Target, a short-chain dehydrogenase from Actinomycetota: MDAGRGEGVRRGIGGNHIGDDVGVPPSRTDEGDVTMRLAGARVLITGASSGIGAATARAMTEVGARVVLSGRDRERLEAVASETGGQALTCDLTTDVAGLAERAGTVDVLVCNAGTGWAGPFATMPDETVEHMVACNLTAPIRLTRSLLPAMIERGRGHLVFVASIAGAVGVRDEAVYAATKAGLLVFAESLRYELRGIGVSVVLPGVVDTPFFERRGAPYTRRWPVPIPAERVARAVVAAVEHGRPETYAPGWLRLPARLKGAVPGPFRALAGVFGRQ

Starting design, a 67-residue minibinder: SELAQWQALKAATDSLKADFLADPEAFNQGDDPKNWKQEHLDFFDFMEKPLDQWYPIILKKLAEAAQ

In silico complex, binder last:
């Protein structure tokens, strides 16, 4: 068994073995955050046909990245590809992660955004919906990362972005499985961050976003507050996370406040959430 | 007790607001160049509003339980 964590530190040099310090020389930061210039970078975006994924494709193109777009809806995906000059790769991530990884080629930035939702009492959730959601929201991004990460380590260049959710940080009534899948991404990313050097790992935690996601889950968002934000704000947060090497970013940014309150005073936070969750 | 939990949550919220007011830029995450400060203040206002609504109810329930 290898002696402890952190064996063999080598900063700023690419070509390290998996599990050793792996470095693309940082562009800048005094805190040791890994940043990446996006001009000319190849960015693979899953769930890119609509919503946050499509907005992210546009935002990445605006900063000079070359986008590779994955999604199930061929027509919508090709429309985004035409708009961005990107490459459309139609696939079902629950069955064909390996094929996507091969067709994507070199990937500098992976944005794992594809996902499904479901809202309602957990006891009423169909078994096949549970299985599909876990496969799409958690298994697929893990497997896609496993497929792409070795080449990133070998090149000494890469950035992983997981579009999670505030639901994964604090839990949300009637969204238990969704929240579990998004919490899984948070911990997965944190574990990878401990292993990697020179490869960036970011999680983005959106709140309520004005996209077709709520219609597709079959339960509309009916609260007056928090007010839904446009997908473009999430996309801006994704771009900023890569460029500035941020390990964790909330969109809207104020969502970090309730997450910190849960961490600091979980009992009191749970009590308040229980009262308002019954609404 | 429910009152103690509300008091602890209020103290934590007040502490977080003080940190924000002392250095708002530390809370800027780049998602909204124009309105991010006000959105943080709106969250603090929201937290204070529920306490105003629920504090009298909690006191009434505690008084009923003591009978």
């Amino acid at each position: 068994m290898d002696a402890g964590r952190g064996e063999g530190v080598r900063r700023g040099i690419g070509g390290n073995h998996i599990g050793d310090d792996v470095g693309v020389p940082p562009s800048r930061t005094d805190e040791g955050d890994v940043t990446m210039r996006l001009a000319g970078a190849r960015v693979l975006i899953t769930g890119a046909s609509s919503g946050i994924g499509a907005a992210t494709a546009r935002a990445m193109t605006e900063v000079g990245a070359r986008v590779v777009l994955s999604g199930r809806d061929r027509e919508r995906l090709e429309a985004v590809a035409s708009e961005t000059g990107g490459q459309a790769l139609t696939c079902d991530l629950t069955t064909d992660v390996a094929g996507l990884a091969e067709r994507a080629g070199t990937v500098d930035v992976l944005v794992c955004n594809a996902g499904t939702g479901w809202a309602g009492p957990f006891a009423t959730m169909p078994d096949e919906t549970v299985e599909h959601m876990v496969a799409c929201n958690l298994t697929a991004p893990i497997r896609l990362t496993r497929s792409l990460l070795p080449a990133m380590i070998e090149r000494g260049r890469g950035h992983l972005v997981f579009v999670a959710s505030i639901a994964g940080a604090v839990g949300v009534r009637d969204e238990a499985v969704y929240a579990a899948t998004k919490a899984g991404l948070l911990v997965f990313a944190e574990s990878l961050r401990y292993e990697l050097r020179g490869i960036g790992v970011s999680v983005v935690l959106p709140g309520v976003v004005d996209t077709p996601f709520f219609e597709r889950r079959g339960a509309p968002y009916t609260r007056r507050w928090p007010v839904p934000i446009p997908a473009e704000r999430v996309a801006r947060a994704v771009v900023a996370a890569v460029e500035h090497g941020r390990p964790e970013t909330y969109a809207p940014g104020w969502l970090r406040l309730p997450a910190r309150l849960k961490g600091a005073v979980p009992g009191p936070f749970r009590a308040l959430a229980g009262v308002f969750g019954r609404q | 007790s429910e009152l103690a939990q509300w008091q602890a949550l209020k103290a934590a919220t007040d502490s977080l607001k003080a940190d924000f007011l002392a250095d708002p830029e530390a809370f800027n995450q780049g998602d909204d160049p124009k309105n991010w400060k006000q959105e943080h203040l709106d969250f603090f206002d929201f937290m204070e509003k529920p306490l105003d609504q629920w504090y009298p109810i909690i006191l009434k329930k505690l008084a009923e339980a003591a009978q």

The site is a largely helical surface where hydrophobic residues, including W254, L257, L261 and L272, lie beside several arginines. The binder meets it with two helices and their connecting loop. Residues numbered above 200 are the target's; the rest are the binder's. All structures and binding outcomes here are computed, not measured. Each mutant is made from and compared with the template, the best design so far.

What happens with Q29F and F43V?

Result: By the model, this mutant is much less likely to bind, and it cannot be placed reliably. In the template, loop residue Q29 hydrogen-bonds to the backbone of Y250 and G253, while F43 in helix 2 covers W254, L257, P258 and L261. Phenylalanine's side chain cannot make those bonds, and valine probably covers too little.

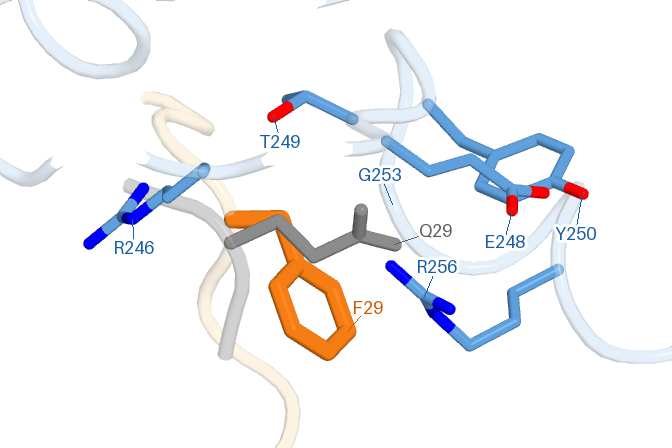
Q29F near target Y250 and G253, with the old side chain gray, the new one orange and target residues blue. Throughout, dashed lines are the polar contacts of just the one model drawn; the discussion ignores those that don't recur across predictions.

How do E39F and F43I fare?

Result: The model finds binding much less likely and leaves the position uncertain. E39 in helix 2 forms a salt bridge with R233, which phenylalanine cannot replace. Isoleucine keeps position 43 hydrophobic but lacks the flat ring. Either change could be responsible.

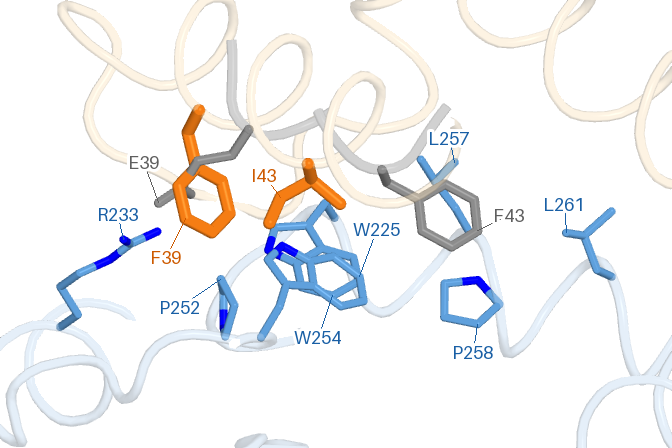
E39F and F43I laid onto the template's pose, near target R233, W254 and L257.

What about Q29M with F43H?

Result: Binding is much less likely, by the model, with no dependable placement. Methionine resembles glutamine in length but lacks its hydrogen-bonding amide. Histidine offers a smaller, more polar ring, which may suit the hydrophobic patch poorly.

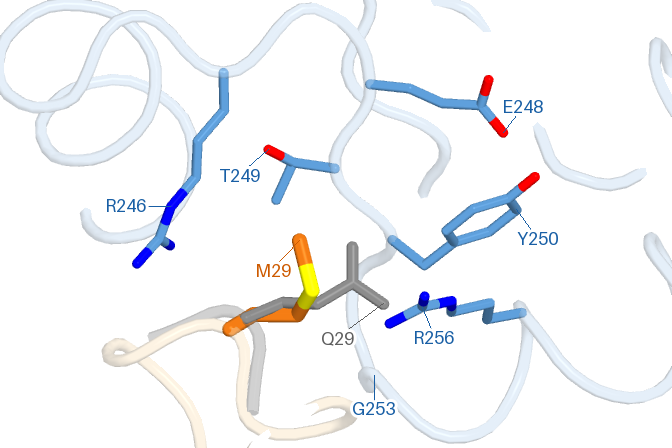
Q29M near target T249, Y250 and G253.

What do A12L and F44Y do?

Result: The model rates this mutant less likely to bind and cannot settle its position. In the template, A12 in helix 1 touches V265, and F44 in helix 2 touches L257. Leucine may crowd the first contact, or tyrosine's hydroxyl may disturb the second.

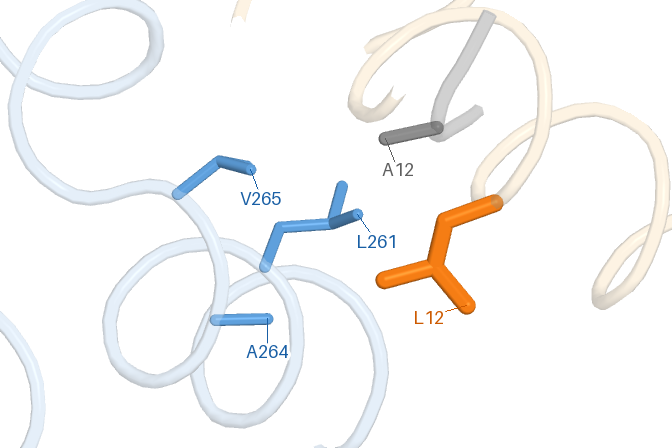
A12L near target L261, A264 and V265.

And Q5L with E39K?

Result: This pair is much less likely to bind, by the model, and its orientation is unresolved. Leucine seems compatible with P268, which Q5 touches from helix 1. The likelier culprit is lysine, which puts a positive charge where E39 pairs with positive R233.

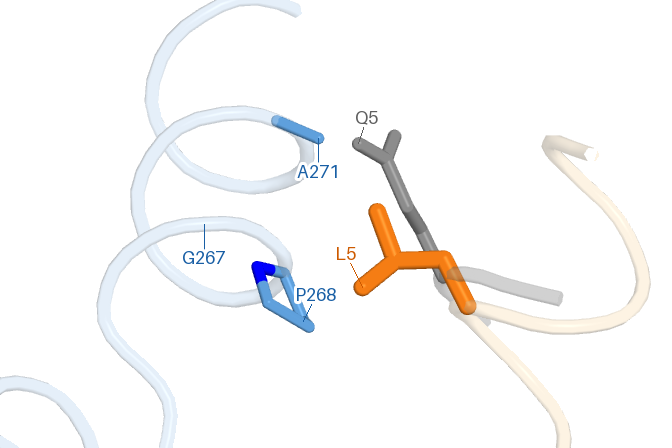
Q5L laid onto the template's pose, near target P268 and A271.

What follows from F43L and F44V?

Result: Predicted binding becomes much less likely, and no trustworthy arrangement emerges. Both original rings lie against L257. Their smaller replacements probably leave gaps, suggesting that hydrophobicity alone is insufficient here.

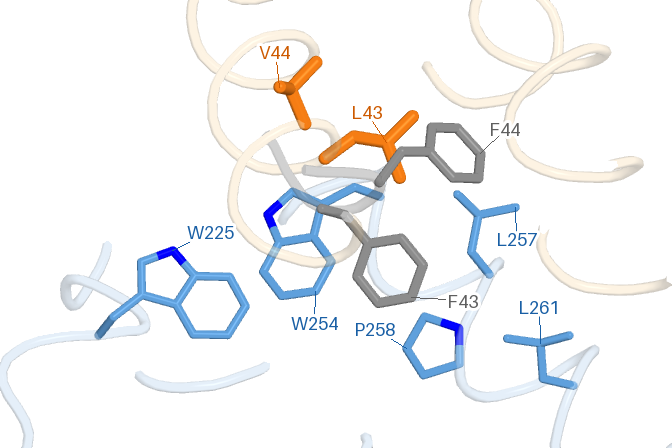
F43L and F44V near target W254, L257 and L261.

How does the binder respond to N28D and K34P?

Result: It is more likely to bind, by the model. N28 only grazes R246, and K34, D28 and P34 make no lasting target contact. Helix 1 gains contacts with P268 and A271, while D31 loses its salt bridge to R233. The contacts give no clear explanation, though proline may stiffen the loop and aspartate may suit the positive surroundings. This mutant becomes the template.

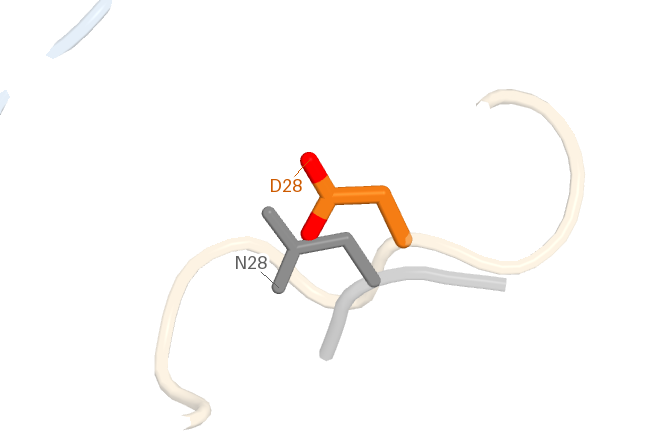
N28D, with no target residue close enough to be drawn.

What comes of T13A and L16F in helix 1?

Result: The model makes binding less likely. Position 13 just brushes L261 before and after. L16 touches L257 and L261, whereas F16 trades L257 for R260, so the ring may fit less well.

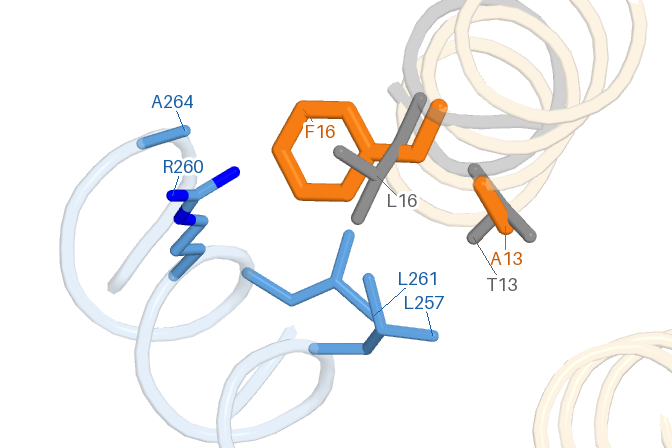
T13A and L16F near target L257, R260 and L261.

Where do Q29W and H40R lead?

Result: They give a mutant less likely to bind, by the model. Position 29 loses hydrogen bonds to R246, T249 and Y250, and the tryptophan lies against G253, R256, L257 and R260 instead. In helix 2, R40 retains H40's contacts with W254 and L257, making the lost bonds the more plausible cause.

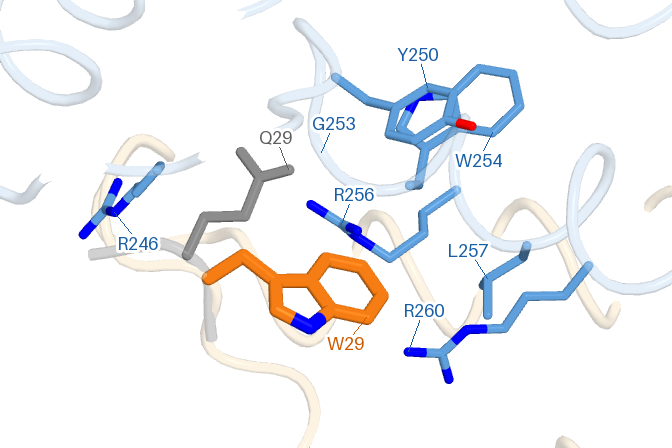
Q29W near target Y250, R256 and R260.

What is the effect of H40L and F43W?

Result: Binding is predicted to be much less likely, and the placement is unreliable. Both original residues touch W254 and L257. Tryptophan may overfill F43's space, while leucine removes the polar ring at 40.

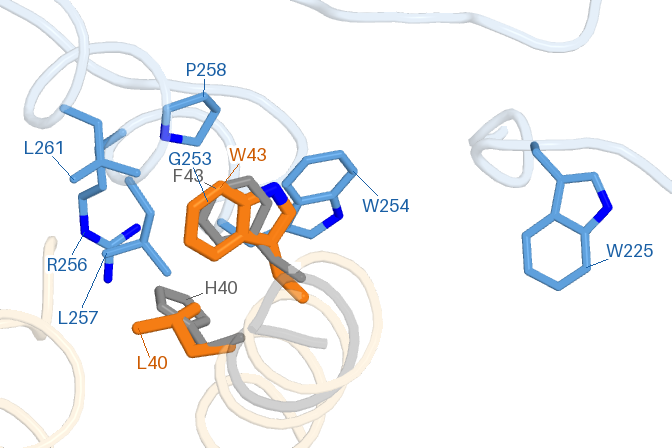
H40L and F43W near target W254, L257 and L261.

How do the loop substitutions F27Y and P33G compare?

Result: The mutant is about as likely to bind, by the model, and the template stays. Y27 keeps F27's contact with L257 and adds a hydrogen bond to R260. Glycine loses P33's contact with R233 and may loosen the loop, perhaps cancelling a gain.

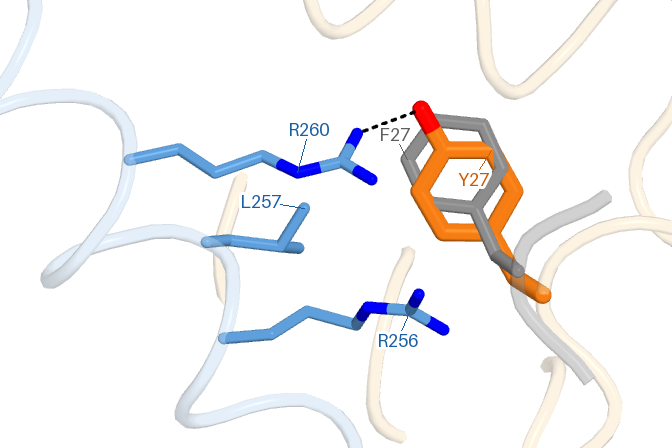
F27Y near target R256, L257 and R260.

What happens with A8W and H40F?

Result: By the model, binding is less likely. In helix 1, W8 touches only P268, as alanine does. F40 adds G253 to histidine's contacts, but Q29 no longer rests against T249 and Y250. The added bulk may displace the loop.

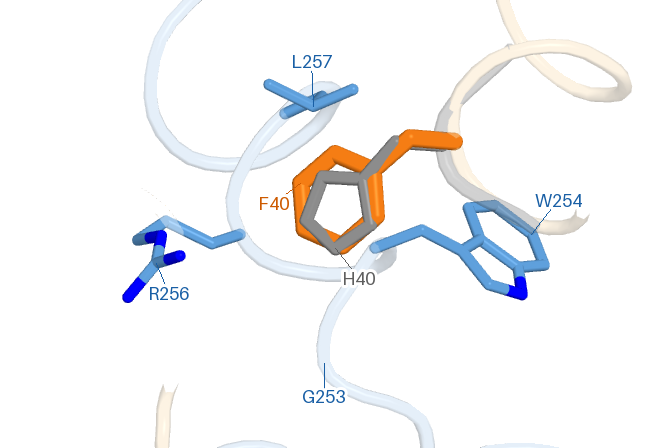
H40F near target G253, W254 and L257.

What if A12L is paired with L16F?

Result: The model judges this mutant less likely to bind. Position 12 switches from V265 to L261, and F16 adds R260 to leucine's contacts. W6 now meets P268 and A271 in place of A8 and Q5, suggesting that larger side chains shift helix 1.

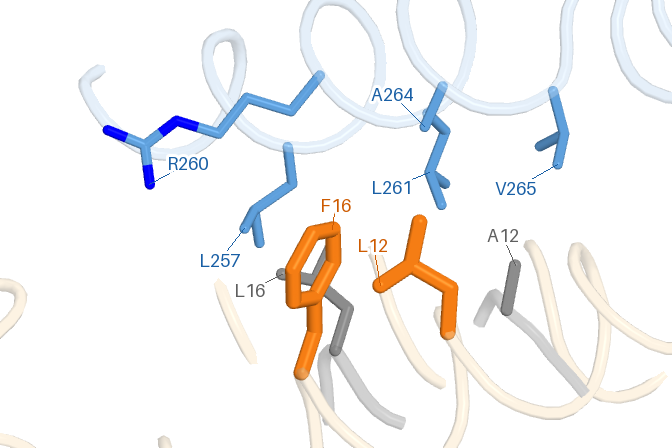
A12L and L16F near target R260, L261 and V265.

How about Q5R and F27L?

Result: The modelled likelihood of binding is essentially unchanged, so the template stays. R5 keeps P268 but loses A271. L27 only skims R256, L257 and R260, without F27's backbone bond to R256. These contacts appear dispensable.

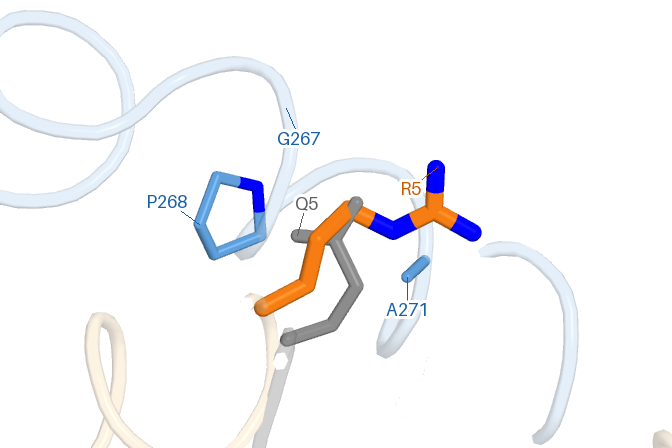
Q5R near target P268 and A271.

What does F27Y do alongside P56A?

Result: This mutant is more likely to bind, by the model. Y27 hydrogen-bonds to R260 while keeping the L257 contact and the backbone bond to R256. Position 56 stays clear of the target, but replacing proline may regularize helix 2, where Q53 gains F276 and W54 gains A271. Neither substitution is tested alone, and both enter the template.

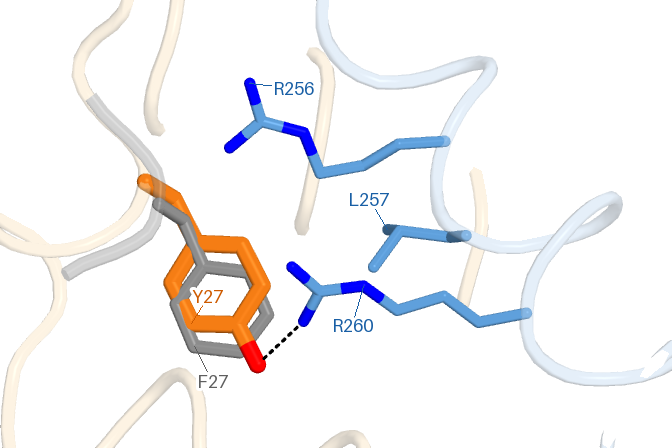
F27Y near target R256, L257 and R260.

What results from F43V and W54F?

Result: The model considers binding much less likely. In helix 2, F54 preserves tryptophan's contacts with A271, L272 and V275. V43 keeps W254 and L257 but no longer reaches P258 or L261, which points to position 43 as the main cause.

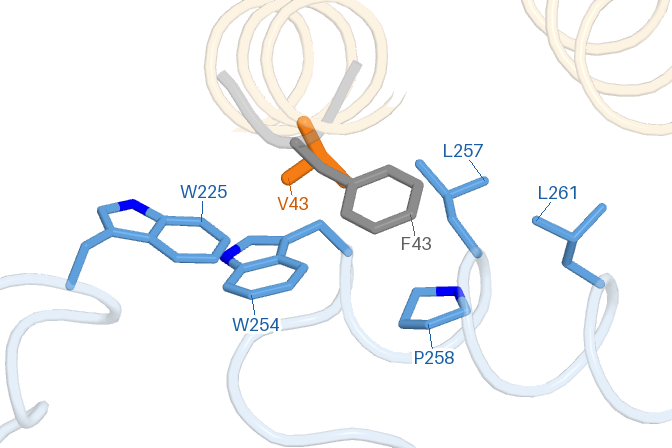
F43V near target W254, L257, P258 and L261.

And D32H with P50R?

Result: Binding is more likely, by the model. In the loop, H32 gives up aspartate's salt bridge to R233 and hydrogen bond to G253. In helix 2, R50 keeps proline's contact with F276 and adds L272, which M47 now also touches. Better helix packing may outweigh the lost bonds. Both substitutions are kept.

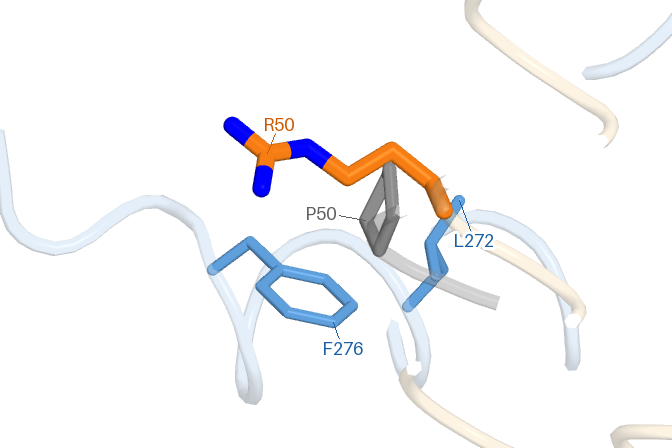
P50R near target L272 and F276.

The best design carries F27Y, N28D, D32H, K34P, P50R and P56A. By the model, it is much more likely to bind than the starting design, and its interface is confidently predicted.

Final design: SELAQWQALKAATDSLKADFLADPEAYDQGDHPPNWKQEHLDFFDFMEKRLDQWYAIILKKLAEAAQ

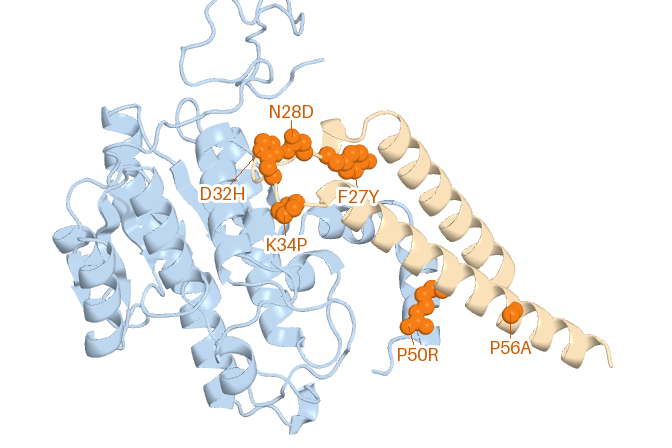
The final complex, with the target pale blue, the binder pale orange and side chains that differ from the start as orange spheres.

What does this target want from a binder?

The predictions favor a hydrophobic center with polar anchors beside it, though paired substitutions make each position's role an inference. F43 covers W254, L257, P258 and L261, and every mutant replacing it is predicted to be much less likely to bind, even with another ring. H40 and F44 flank it, while M47, R50 and W54 bring long or aromatic side chains to L272.

Among the polar contacts, the predictions favor glutamine at 29 for bonding to the Y250 backbone and glutamate at 39 opposite R233. Tyrosine at 27 can reach R260, though the position also tolerates leucine. The loop's salt bridges from 31 and 32 appear expendable.

The model's preferred designs have proline in the loop at 34 and none in helix 2 at 50 or 56. The changes to avoid, on these predictions, are added bulk at 8, 12 and 16, hydrophobic replacements at 29, loss of the negative charge at 39, and replacing F43.